A phenylalanine on a loop marks one edge of this binding site on carbon monoxide dehydrogenase subunit G, from Actinomycetes. Nearby are an arginine and a helical stretch rich in hydrophobic side chains. A 63-residue minibinder meets this surface with two helices, and each variant below is made from the best design so far, the working design. All structures and binding outcomes here are computed predictions about the interface, not measurements.

The target sequence, which may be one domain of the protein: MAEVSRTFTVAAPLEKVVAYLRDFANTEAWDPGTDTCEQTTLGPVAVGTEWHNVSSFFGRTTELTYRMTRDDPDHVVFEGRNGTAATSDDLAFEKVDDASTSITYRARLEFTGLARFADPVARLAFEVLAAKTVTQMTGVLEAR

The starting binder: RSEEERELEEMLRRLMESMEAIREAMKEVDSEEDRRELMDIYMMAMEFARALMMMIREARRRQ

In silico complex, binder last:
Amino acid sequence: MAEVSRTFTVAAPLEKVVAYLRDFANTEAWDPGTDTCEQTTLGPVAVGTEWHNVSSFFGRTTELTYRMTRDDPDHVVFEGRNGTAATSDDLAFEKVDDASTSITYRARLEFTGLARFADPVARLAFEVLAAKTVTQMTGVLEAR
Amino acid sequence: RSEEERELEEMLRRLMESMEAIREAMKEVDSEEDRRELMDIYMMAMEFARALMMMIREARRRQ
Repeated sequence: MAEVSRTFTVAAPLEKVVAYLRDFANTEAWDPGTDTCEQTTLGPVAVGTEWHNVSSFFGRTTELTYRMTRDDPDHVVFEGRNGTAATSDDLAFEKVDDASTSITYRARLEFTGLARFADPVARLAFEVLAAKTVTQMTGVLEAR
Repeated sequence: RSEEERELEEMLRRLMESMEAIREAMKEVDSEEDRRELMDIYMMAMEFARALMMMIREARRRQ
């Protein structure tokens, strides 16, 4: 299992931050590994909304189905899976002031079967990619 | 040597240890399908090692 947690502040109002990040299709803009992320269920984003995600890491492409499992004003959770992996993207928000928001992002990835040999590689990749994710997420949120 | 450089070098060492473990596992699996799955993971780890080596070079340039 690989897990990373980062807490950081962005110069954007809480409501704007939450509105942007609760739409998981926007991972195309802020997640370094995401190539495409398209909503597959009909209707507005809510608990049970799903996305088809295509991601690339170090020359490998993988596909996952993500589902929103929590949609609170200050906390959203997305859980992804395919045949060999289960993921969780947990985003918690706290208002710092009218123009800035604190984000706690927790990512988790778990493999099954022979894919578990990727666990130590994934743990290292999470350490390396976490800073890039924070930078890119901050950049898109502050550009709005 | 900076702390960033030292940390990246340790990550590379740990990654190479993981690659060795994958290579050893390939010797023990019976099916070609399983061996190919492990090889795919090994190749991904090789690309990551290349990225770490570039990051180490960049960290050295900043000194």

The first variant is M11L, in the binder's first helix, where methionine rests against the target's L124. By the model's reckoning, it is a weaker binder than the starting design. The leucine touches the target's E127 instead, and binder S18 loses contact with target P120. A shorter, branched side chain may be less able to reach the hydrophobic surface, so methionine stays.

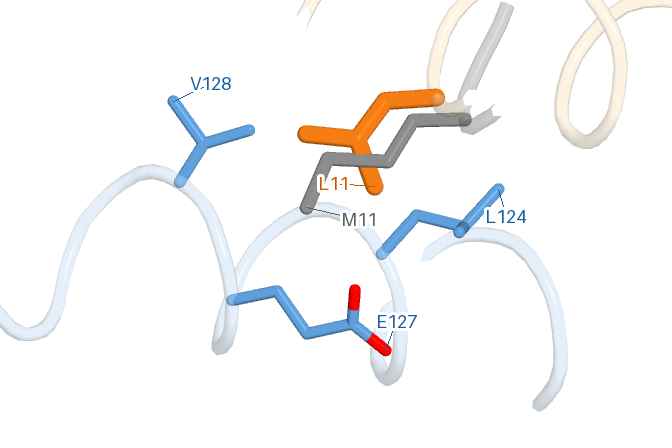
M11L near target L124, E127 and V128, with the old side chain in gray, the new one in orange and target residues in blue. Dashes in these pictures mark polar contacts in a single prediction; the text follows the consensus of the predictions, so the two can differ.

D34L, in the second helix, replaces an aspartate lying against the target's L114. Predicted binding is sharply reduced. The model finds no convincing placement for the binder, so there are no contacts to explain the loss. Pairing leucine with leucine looks sensible, but a hydrophobic neighbor does not always call for a hydrophobic partner.

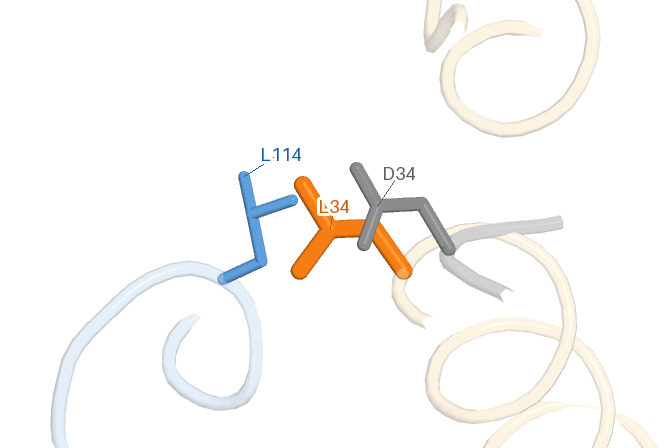
D34L beside target L114.

M44V shortens a second-helix methionine that spans the target's R60 and V121. The binder is now expected to bind far less readily, and its position becomes uncertain. Valine has less reach and is less comfortable in a helix, either of which could matter with this particular set of neighbors.

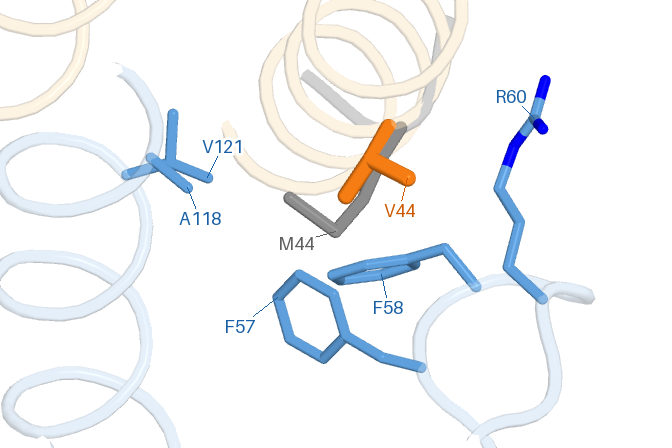
M44V among target F57, F58, R60, A118 and V121.

D40E lengthens a second-helix aspartate whose backbone hydrogen-bonds to the target's R60. The binder bearing it is predicted to stick about as well as the working design. The glutamate forms a salt bridge with R60, but an exposed charge pair competes with water, which may be why it adds little. Aspartate is retained.

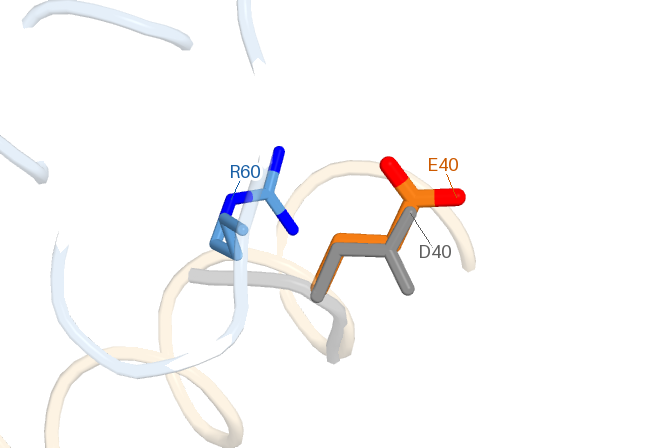
D40E beside target R60.

I41D puts a charge in the second helix where isoleucine nestles against the target's A115, F117 and A118. Per the model, this severely impairs recognition of the target. No reliable complex emerges. The likely cost is stripping water from a carboxylate and giving it only nonpolar side chains in return.

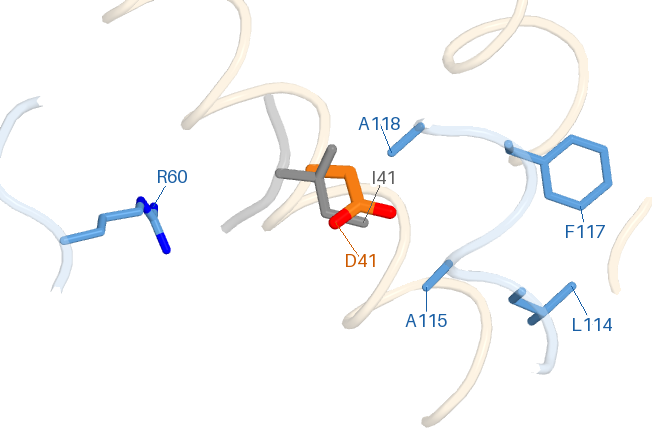
I41D with target R60, L114, A115, F117 and A118.

D34W returns to the binder aspartate beside the target's L114, this time with tryptophan. The model rates the variant a much weaker binder than the working design and cannot settle on how it docks. Since leucine also fares badly, this position may prefer something small or charged.

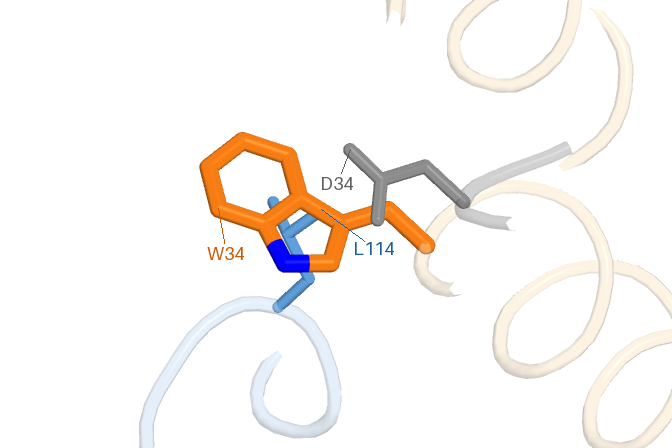
D34W next to target L114.

L15N swaps a first-helix leucine, packed against the target's V121 and L124, for a polar asparagine. Predicted binding improves, and L15N joins the working design.

The asparagine only grazes those two residues. Elsewhere, binder M44 picks up target F57, while binder R14 loses its salt bridge to target E127 and binder S18 leaves target P120. These contacts do not readily explain the gain, though less bulk here may let the helices settle differently.

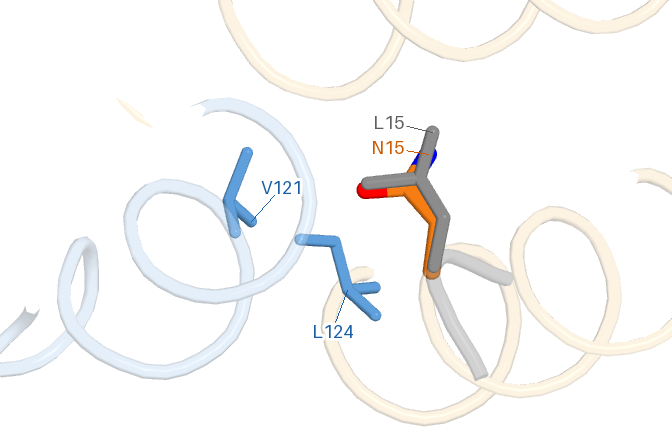
L15N facing target V121 and L124.

M44L alters the binder methionine that now touches the target's F57, R60, A118 and V121. With leucine there, the binder is predicted to bind much less readily, and no trustworthy arrangement is found. Leucine is similarly greasy, so methionine's slim, flexible shape may be what counts in this setting.

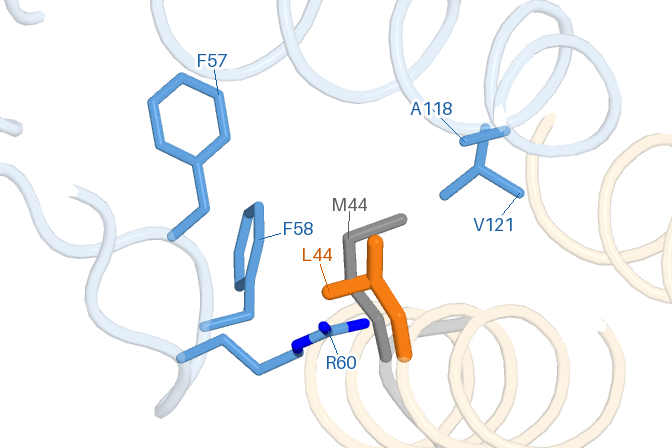
M44L amid target F57, F58, R60, A118 and V121.

N15W places tryptophan where the binder's new asparagine brushes the target's V121 and L124. In the model, this variant sticks far worse than the working design and has no well-defined seat on the target. Asparagine ahead of leucine, with tryptophan faring so poorly, suggests that space here is limited.

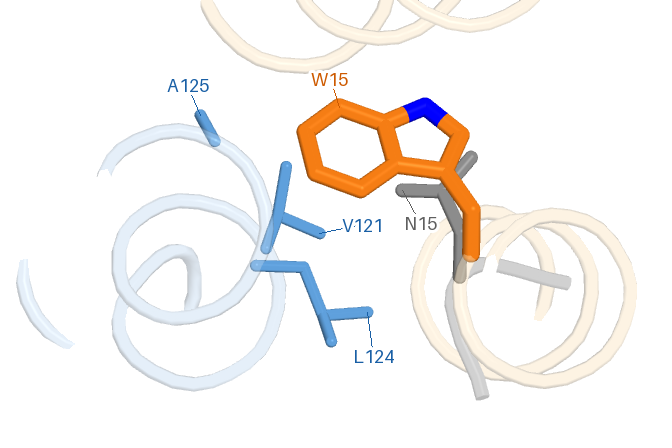
N15W opposite target V121, L124 and A125.

E47N replaces a second-helix glutamate that leans on F58, the target's loop phenylalanine. Per the model, it enhances recognition, and it is carried forward with L15N.

The asparagine still packs against F58 and also hydrogen-bonds to its backbone. Loops often leave backbone groups available, and a short amide suits them because it can both donate and accept. That bond plausibly outweighs two losses: binder E37's hydrogen bond to the backbone of target A115, and binder M44's contact with target F57.

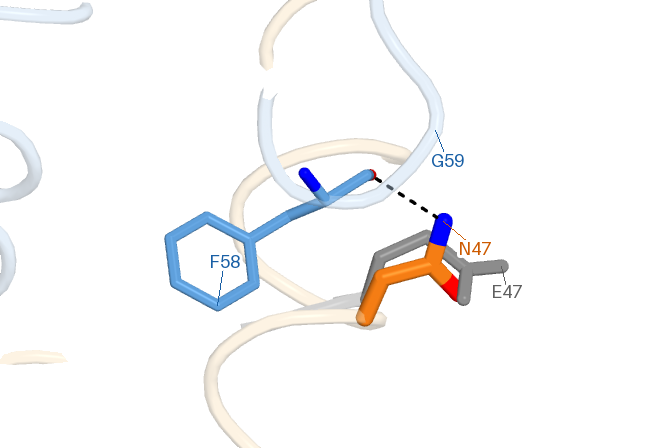
E47N alongside target F58 and G59.

F48E changes a second-helix phenylalanine that sits among the target's F58, L124, A125 and V128. By the model's reckoning, the result is a far weaker binder, with no dependable bound structure. The ring links the target's loop to its helical surface, and a charge is probably costly in such an oily spot.

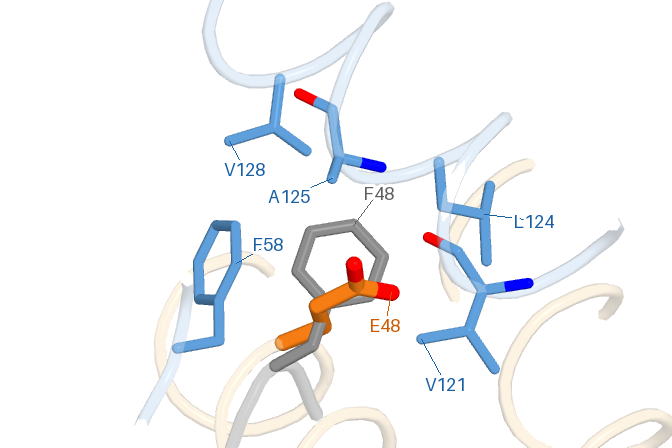
F48E among target F58, V121, L124, A125 and V128.

The next variant combines M11R and A21Q in the first helix with I41Y and M55E in the second. Beforehand, M11 touches target L124 and V128, A21 skims target F117, I41 meets target A115, F117 and A118, and M55 rests on target V128. Computed binding falls steeply.

R11 keeps only L124, Q21 has no lasting partner, and E55 hardly reaches V128. Y41 gives up F117 and adds target R60 and L114, while binder M44 trades R60 for target F57. Poorer hydrophobic cover of F117 and V128 may be responsible, but no one substitution can be blamed.

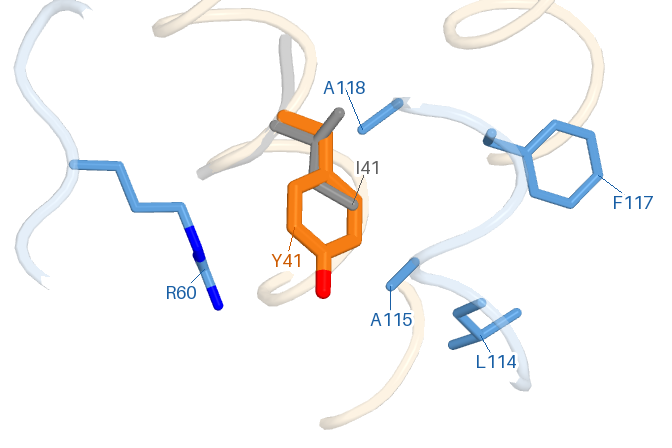
I41Y with target R60, L114, A115, F117 and A118.

E9R, S18A and A21T in the first helix arrive together with A51H in the second. E9 has no regular contact with the target, S18 lightly touches target P120 and V121, A21 skims target F117, and A51 lies against target F58. The binder is now predicted to bind more readily, and all four enter the working design.

A18 packs against P120, T21 against F117 and H51 against F58, while R9 still has no steady partner. Binder F48 also gains target V121. Snugger packing from modest side chains is a plausible explanation, though the credit belongs to the group.

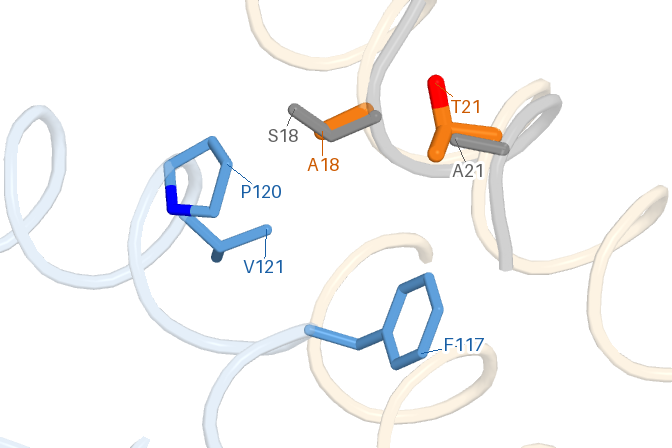
S18A and A21T near target F117, P120 and V121.

M11F, N15W, A18Q and N47V follow. The three first-helix residues being replaced lie along the target's P120, V121, L124 and V128, and N47 holds the hydrogen bond to target F58. The binder bearing this set is expected to stick far worse than the working design, and the model cannot place it with confidence. N15W was damaging alone and may be enough here, but valine's side chain also cannot make the bond to the loop.

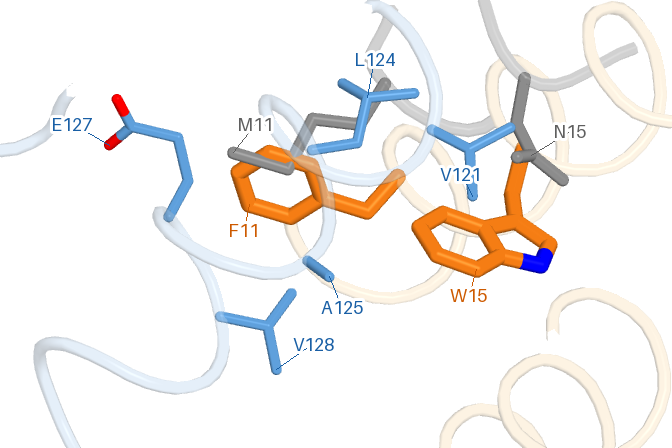
M11F and N15W with target V121, L124, A125, E127 and V128.

Another variant joins N15L, M44A, F48L and H51M. In the working design, N15 grazes target V121 and L124, M44 spans target R60 and V121, and both F48 and H51 touch target F58, with F48 also reaching target V121, L124, A125 and V128. Per the model, recognition is badly impaired.

L15 packs against V121 and L124 again, M51 keeps F58, and L48 loses only V121, but A44 makes just glancing contact with target F57, F58 and R60. Binder M11 gains target E127, and binder E37 loses target L114. A gap at position 44 and the reversal of L15N are both plausible contributors.

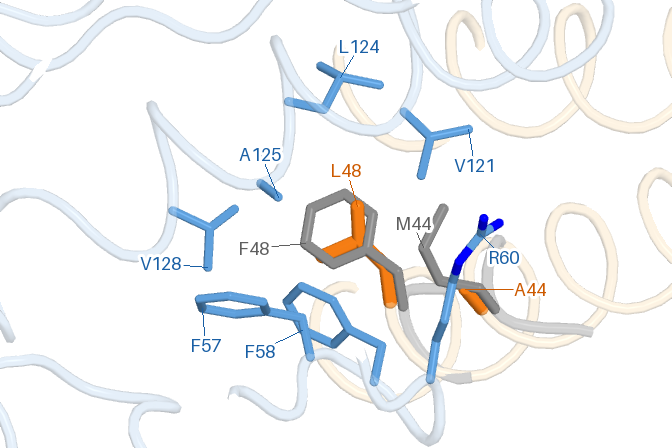
F48L and M44A with target F57, F58, R60, V121, L124, A125 and V128.

R14F, D34F, E37L and A45L make both helices more hydrophobic. R14 lies on target L124, D34 and E37 on target L114, and A45 on target V121. The model judges this a far weaker binder and offers no credible bound arrangement. The causes cannot be separated, but the result fits the earlier losses at position 34, and leucine may crowd the space that alanine fills at 45.

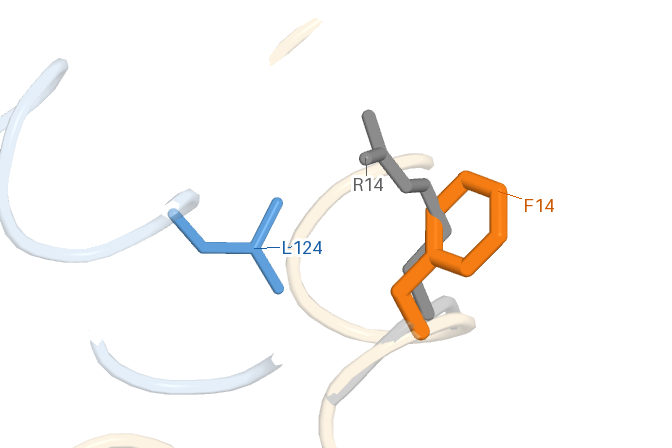
R14F near target L124, with the variant laid onto the earlier design's pose.

E37I, M44V, F48L and M55Q all fall in the second helix. E37 touches target L114, M44 target R60 and V121, F48 the patch between target F58 and V128, and M55 target V128. Predicted binding is essentially unchanged, so the working design stays.

I37 keeps L114, V44 keeps R60, L48 holds F58 and L124, and Q55 only brushes V128. Binder N15 now packs against target L124. M44V alone was very costly in the starting design, so its effect seems to depend on its surroundings. The accompanying substitutions or those adopted earlier may compensate, though the contacts do not show how.

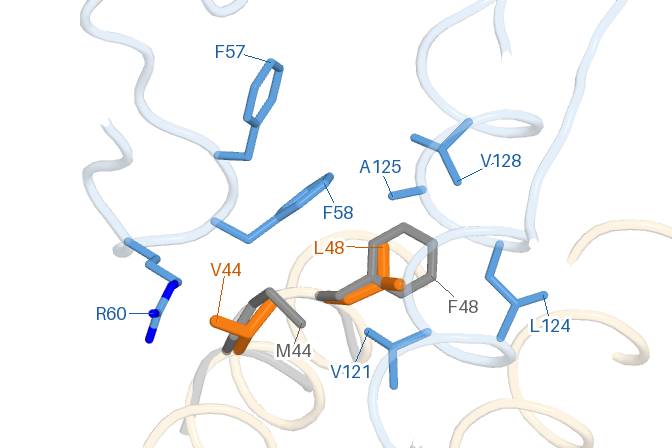
F48L and M44V with target F57, F58, R60, V121, L124, A125 and V128.

The best design overall carries E9R, L15N, S18A, A21T, E47N and A51H. It is predicted to bind far better than the start, with a confidently modelled interface.

Its sequence: RSEEERELREMLRRNMEAMETIREAMKEVDSEEDRRELMDIYMMAMNFARHLMMMIREARRRQ

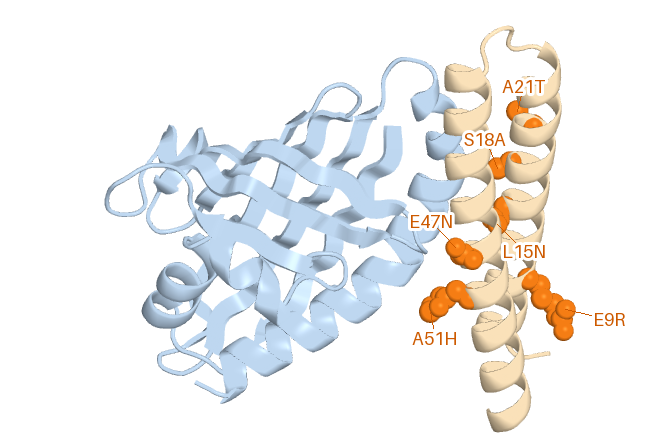
The final complex, with the target in pale blue, the binder in pale orange and side chains that differ from the start as orange spheres.

For this target, the predictions favor a hydrophobic core on the binder's second helix: I41 against target A118, M44 across target R60 and V121, and F48 between target F58 and the helical surface around L124. Methionine at 44 and phenylalanine at 48 are the safest choices, although valine and leucine are tolerated there in one combination. Binder M11 and M55 extend the cover to target V128, while binder I22, A25 and L38 gather around target F117.

Around that core, the predictions favor compact side chains on the binder: asparagine at 47 to bond with the target's loop backbone, asparagine at 15 and aspartate at 34. Alanine at 18, threonine at 21 and histidine at 51 are supported as part of a set. The things to avoid are negative charge at 41 or 48, tryptophan at 15 and large hydrophobic residues at 34. Greasy as this site is, predicted binding seems to depend more on fit than on added hydrophobic bulk.